Q: The target is the protein component of bacterial ribonuclease P.

Target sequence: MNFREDYGLPKNQRLLKVAEFNAVYSRGIAYHHRFFVLFVLEVAPLAKAAPLSPVDSTVRRVGIVAGKKVGGAVKRNRAKRLLREAYRLNKNKLIQGLDIVLVAKRNLPDLTFHEVEKNLLYIFKKANILKKEAAPLS

Starting minibinder: MSLENKGLGQDFESFEELADEVAEYAETDNEENRKKIKKAIRKIVREYGYGALNLMVNYVMIIDSDGDLEITEEELREIVEEVVEEMQ

Predicted complex (target, then binder):
């Protein structure tokens, strides 16, 4: 049986517009880490939006940022890939209703994927946005 | 549509490129770089409206979380105010 949870990162799960980033930077909570900054904005379910977009209030969205202070294009692209992949593979561990921005710091491209993933999960725990582990079947 | 909210529906990637230029010029505080910052700010206002200026400042300060910029947040906000006054 070919079973796969949603590990994709389609456009409706990404922050794309200026207004969306503005909301997160203005109203979100910043969690600083040695290799990146995590911004978290918890979005309330929209009663009006539920009939029009049943996943809007339950969808997680992410923006990935790597400015020129990270380095050249190769380093910035690696930083974005590391953060995107670590988020994509672990997003189902998060509570829903989140708009998140991850901002790479200068030394992030020097890390392996495993190191990025461990540090990302650590900061998710510090921000208290991880789901409680579901009990086994009982 | 007011100039305050003009461009907020646009893609962040294009805005990010202009804000990155501001951050780059802010690394070294000199007359040439301040002129380049003002030029970038004017372009942000024309394309995204005045409401995007606070986002630009926040972006610059976020990506400089290690405090490497010679132009401080206070100084950058002063430059923004100068440009806004000049454009009125």
């Amino acid at each position: 049986m070919n079973f796969r949870e949603d590990y994709g990162l389609p456009k409706n799960q990404r922050l794309l517009k200026v207004a969306e980033f503005n909301a997160v930077y203005s109203r979100g909570i910043a969690y600083h880490h040695r290799f990146f900054v995590l911004f978290v904005l918890e979005v309330a379910p929209l009663a009006k939006a539920a009939p029009l977009s049943p996943v809007d209030s339950t969808v997680r969205r992410v923006g990935i940022v790597a400015g020129k202070k990270v380095g050249g294009a190769v380093k910035r692209n690696r930083a974005k890939r590391l953060l995107r992949e670590a988020y994509r593979l672990n997003k189902n561990k998060l509570i829903q209703g989140l708009d998140i921005v991850l901002v790479a710091k200068r030394n992030l491209p020097d890390l392996t994927f495993h190191e990025v993933e461990k540090n990302l999960l650590y900061i998710f725990k510090k921000a208290n946005i991880l789901k409680k582990e579901a009990a086994p079947l009982s | 549509m007011s100039l305050e909210n003009k461009g907020l529906g646009q893609d962040f990637e294009s805005f990010e490129e202009l804000a990155d230029e501001v951050a780059e010029y802010a690394e070294t505080d000199n007359e040439e770089n301040r002129k380049k910052i003002k030029k970038a700010i004017r372009k942000i206002v024309r394309e995204y409206g005045y409401g995007a200026l606070n986002l630009m400042v926040n972006y610059v300060m976020i990506i400089d979380s290690d405090g490497d910029l010679e132009i401080t947040e206070e100084e950058l906000r002063e430059i923004v105010e100068e440009v806004v006054e000049e454009m009125q």

All structures and binding outcomes here are computed predictions, and none are measured.

Would mutating the binder from A to N at position 52 and N to K at position 58 make it bind any differently?

A: Yes, it is predicted to bind more strongly, and this mutant becomes the reference. Neither original residue has a steady contact. Now loop residue N52 rests against target V18, and K58 in helix 4 hydrogen-bonds to target S26. These gains may outweigh two losses: binder L8's backbone bond to target A19 and binder D11's salt bridge to target K17.

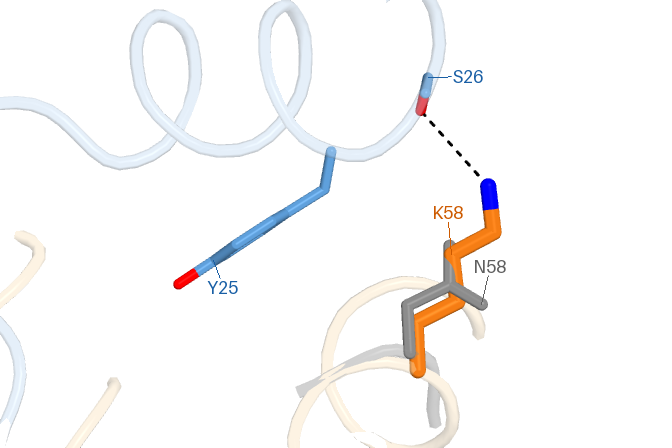
N to K at position 58, with the old side chain gray, the new one orange, and target Y25 and S26 blue. In every panel, a dashed line is a polar contact in that particular model; the discussion ignores those that don't recur across predictions.

Q: How does a mutant with D to S at position 20 and L to H at position 55 compare with the reference?

A: Its predicted binding is far weaker. In helix 2, S20 still touches target K68 but loses aspartate's bond to that residue's backbone and its contact with target G67. In helix 4, H55 hydrogen-bonds to target N22 but gives up leucine's packing against target Y25. Either mutation could be responsible.

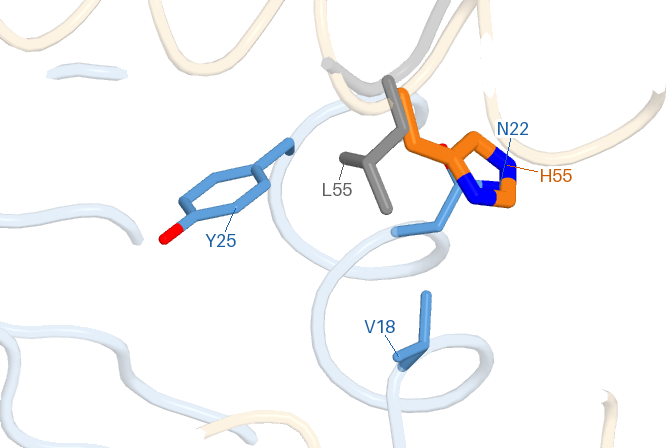
L to H at position 55, beside target V18, N22 and Y25.

Q: How does the binder fare with Y to E at position 48 and L to E at position 55?

A: Far worse in the predictions, with no reliable placement on the target. Y48 in helix 3 normally covers target V18, while L55 lies against target N22 and Y25. Charged glutamates probably suit this largely nonpolar packing poorly.

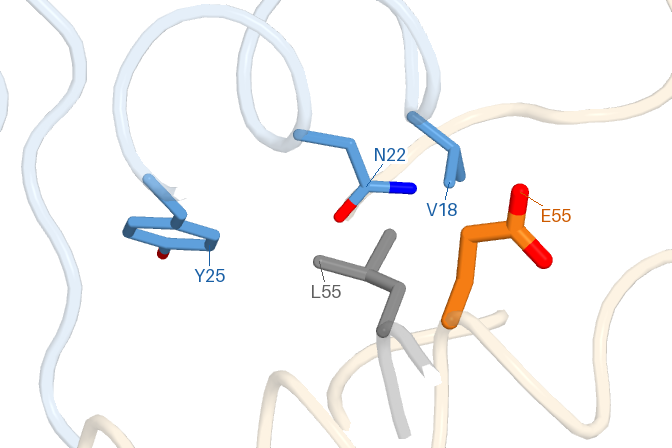
L to E at position 55, beside target V18, N22 and Y25.

Q: With K to E at position 6 and S to D at position 65, does it bind less or more avidly?

A: About equally avidly, as modelled, so the reference stays. Position 6 in helix 1 has no steady contact either way. Loop residue S65 only grazes target K105, whereas D65 forms a salt bridge with it, to no evident benefit.

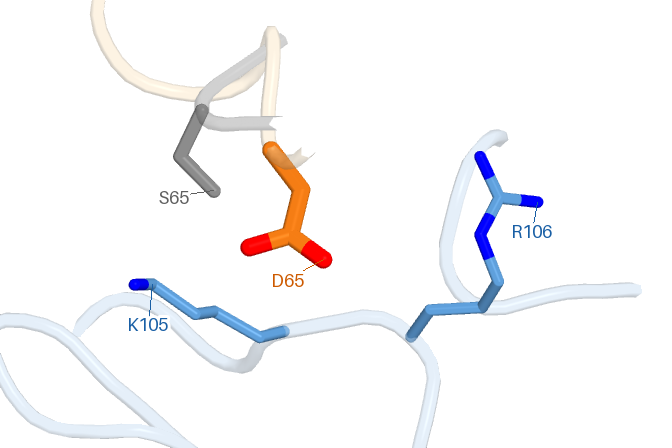
S to D at position 65, beside target K105 and R106.

Q: If F to K at position 12 and E to Y at position 27 were the only differences, would binding remain the same?

A: No, predicted binding falls sharply, and the binder's placement is uncertain. In helix 2, F12 nestles against target V18 and F21 and pairs backbones with target L16, while E27 only brushes target K69. Putting a charge in that hydrophobic patch is a plausible cause.

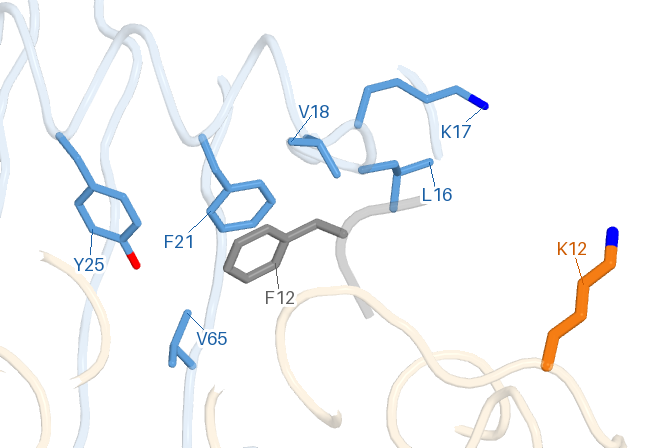
F to K at position 12, overlaid on the reference pose near target L16, V18 and F21.

Q: Would F to L at position 12 and D to W at position 68 change binding?

A: Yes, it is expected to be much weaker, and no dependable pose emerges. Leucine is hydrophobic but may not fill the space of F12's ring. Tryptophan cannot replace loop residue D68's salt bridges to target K69 and R106.

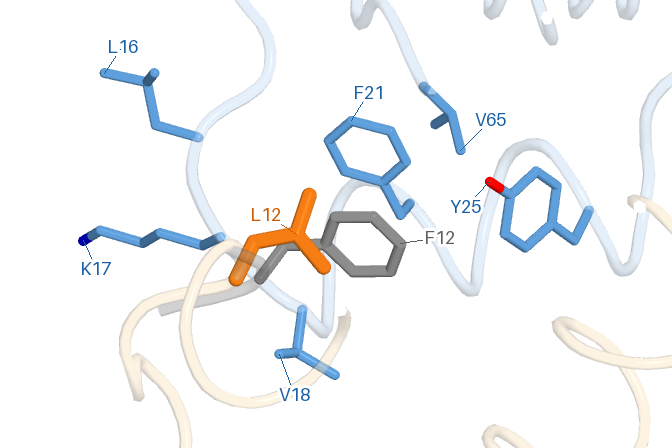
F to L at position 12, beside target L16, V18 and F21.

Q: Describe binding with E to V at position 16 and E to D at position 21.

A: It is predicted to roughly match the reference, which stays. In helix 2, E16 skims target V65, A66, G67 and K80, and V16 skims only V65. Binder D21 turns a faint contact with target K68 into a salt bridge. Contacts elsewhere come and go, perhaps cancelling out.

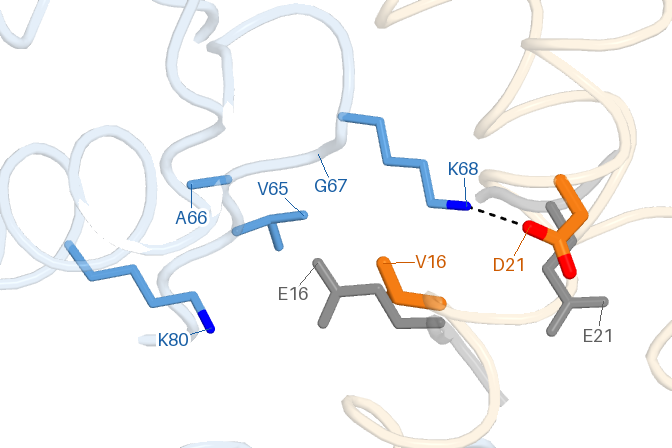
E to V at position 16 and E to D at position 21, beside target V65 and K68.

Q: How does F to L at position 12 fare alongside E to R at position 24?

A: Far worse by prediction, without a trustworthy pose. The binder again loses F12's ring, and arginine replaces helix 2's salt bridge to target K68 with possible repulsion. Both leucine mutants cast suspicion on position 12, though neither isolates it.

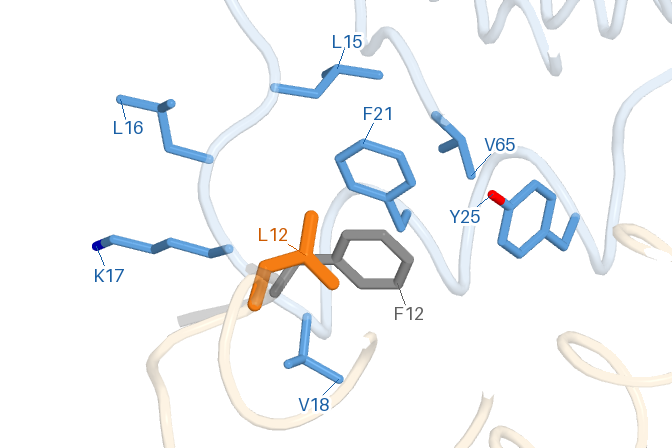
F to L at position 12, beside target V18, F21 and V65.

Q: Is binding less or more avid with F to Y at position 15 and L to Y at position 55?

A: Much less avid, as computed, with no clear docking arrangement. In the reference, F15 in helix 2 meets target V18, and L55 meets target N22 and Y25. These spots may not accommodate an added hydroxyl or a bulkier ring.

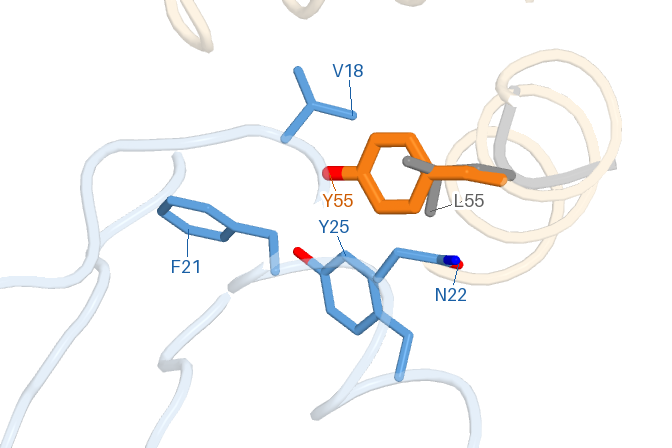
L to Y at position 55, beside target F21, N22 and Y25.

Q: With only D to T at position 11 and E to Q at position 16, would binding stay the same?

A: No, predicted binding increases, making this the reference. Loop position 11 remains in faint contact, while Q16 goes beyond glutamate's light touch to hydrogen-bond with target A66's backbone. An amide can donate a hydrogen bond where a carboxylate cannot, which may help. Binder G51 and N52 also gain bonds to target N22.

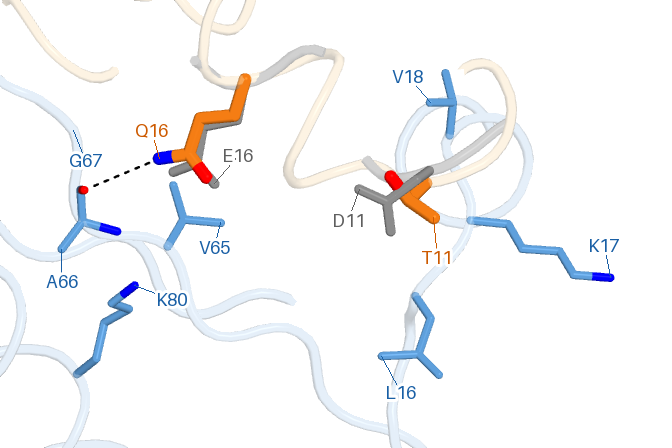
D to T at position 11 and E to Q at position 16, with target L16, V18 and A66.

Q: Would D to S at position 20 and E to F at position 24 make any difference?

A: Yes, modelled binding is far weaker. S20 keeps aspartate's contact with target K68, adding a bond to its backbone and contact with target G67. F24 touches that lysine but cannot keep glutamate's salt bridge. Removing two negative charges beside it may be costly, and the bonds to target N22 disappear too.

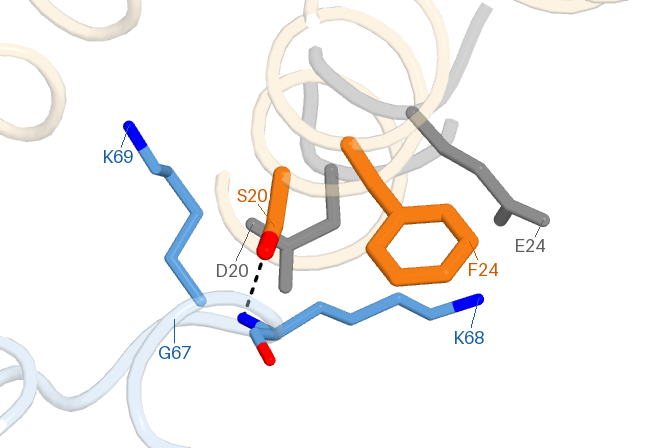
D to S at position 20 and E to F at position 24, beside target G67, K68 and K69.

Q: How does binding compare with F to P at position 12 and D to L at position 20?

A: It is predicted to be much weaker, with the pose unresolved. Proline lacks both the aromatic ring that meets target F21 and V65 and a backbone NH, so it may also disrupt pairing with target L16. Leucine removes a negative charge beside target K68.

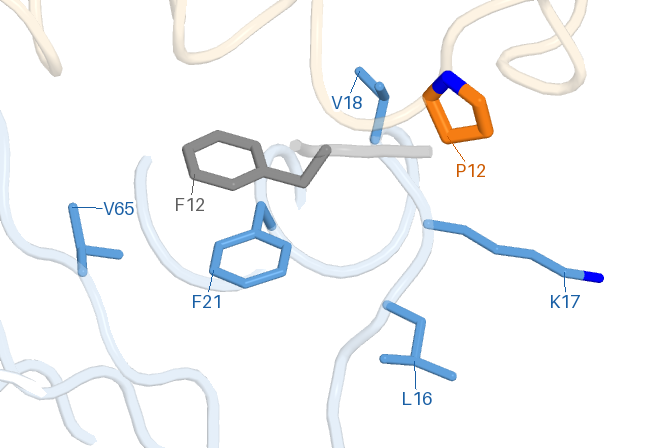
F to P at position 12, overlaid on the reference pose near target L16, F21 and V65.

Q: How does a mutant with I to V at position 62 and I to Q at position 63 fare?

A: It fares better in the predictions and becomes the reference. In helix 4, the smaller V62 keeps isoleucine's contacts with target V37, F39 and V103. Q63 trades packing against target K69 for glancing contacts in that area. The contacts do not explain the gain.

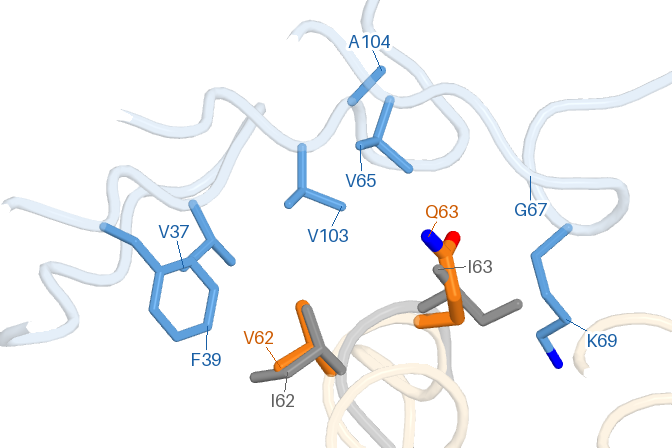
I to V at position 62 and I to Q at position 63, with target V37, F39, K69 and V103.

Q: Do Q to S at position 16 and D to L at position 20 make binding less or more avid?

A: Far less avid, by prediction. S16 loses the bond to target A66, probably because serine is too short. L20 still touches target G67 but no longer K68, and binder D66 loses a salt bridge to target R106.

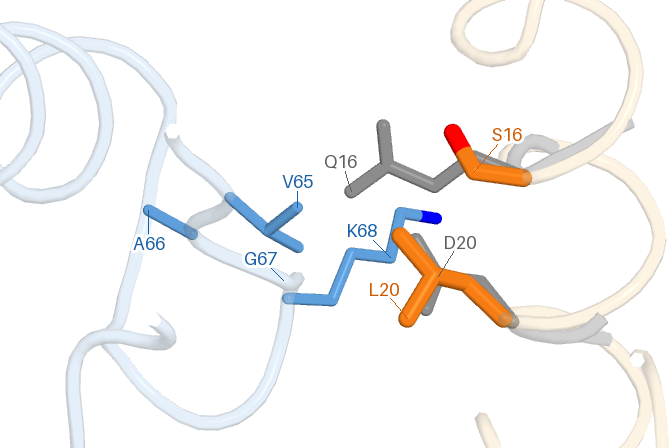
Q to S at position 16 and D to L at position 20, beside target A66, G67 and K68.

Q: Would binding hold steady with Q to L at position 16 and K to Y at position 58?

A: No, it is expected to drop greatly. L16 touches target V65 instead of bonding to target A66. Y58 lies against target Y25 and S26 but lacks the bond K58 now makes to Y25's backbone. Packing seemingly fails to replace these hydrogen bonds, though loop contacts with target K105 and R106 also vanish.

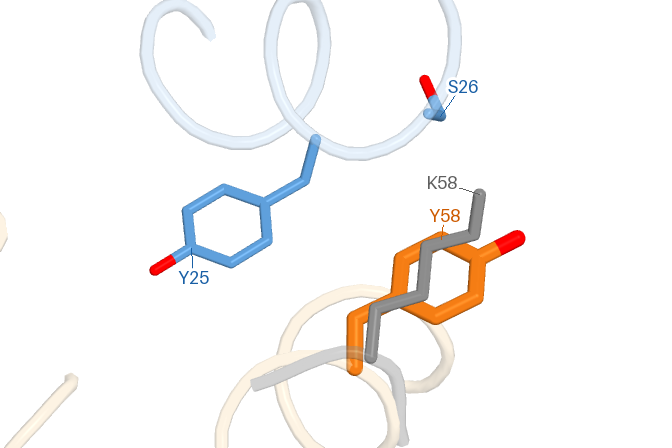
K to Y at position 58, beside target Y25 and S26.

Q: Would T to I at position 11 and D to P at position 20 alter binding?

A: Yes, predicted binding is far weaker, with no credible pose. T11 only grazes target L16 and V18, whereas D20 sits against target G67 and K68. Proline removes that charge and probably distorts helix 2.

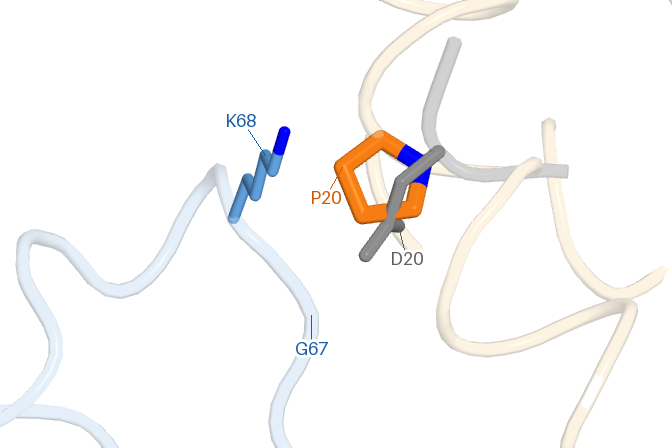
D to P at position 20, overlaid on the reference pose near target G67 and K68.

Q: Which design is best overall?

A: The reference carrying T11, Q16, N52, K58, V62 and Q63. Its interface is confidently modelled, and it is predicted to bind far better than the start.

Final sequence: MSLENKGLGQTFESFQELADEVAEYAETDNEENRKKIKKAIRKIVREYGYGNLNLMVKYVMVQDSDGDLEITEEELREIVEEVVEEMQ

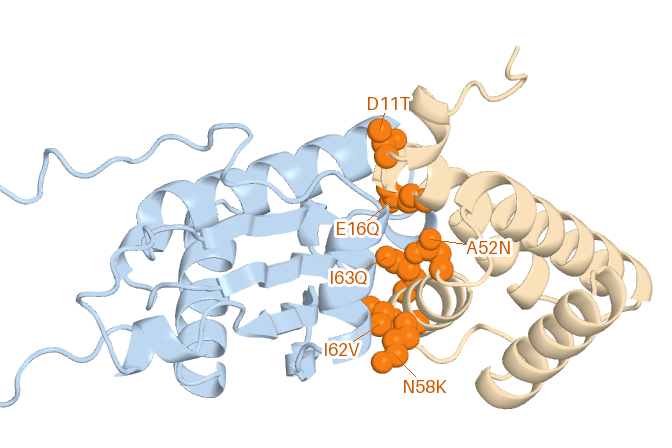
The final complex, with the target pale blue, the binder pale orange and mutated side chains as orange spheres.

Q: What does this target want from a binder?

A: The mutations come in pairs, so individual roles are inferred. The predictions favor hydrophobic packing: binder F12 against target F21 and V65, F15 and Y48 against target V18, L55 against target Y25, and V62 against target V37, F39 and V103.

Around these, they favor hydrogen bonds from the backbones of binder Q10 and F12 to target V18 and L16, and from binder Q16, N52 and K58 to target A66, N22 and Y25, respectively. Acidic binder residues, notably D20 and D68, suit the target's basic K68, K69 and R106, although extra salt bridges need not help.

They argue against losing F12's ring or D20's charge, putting charges or extra bulk into the hydrophobic contacts, trading hydrogen bonds for packing alone, and placing proline in helix 2.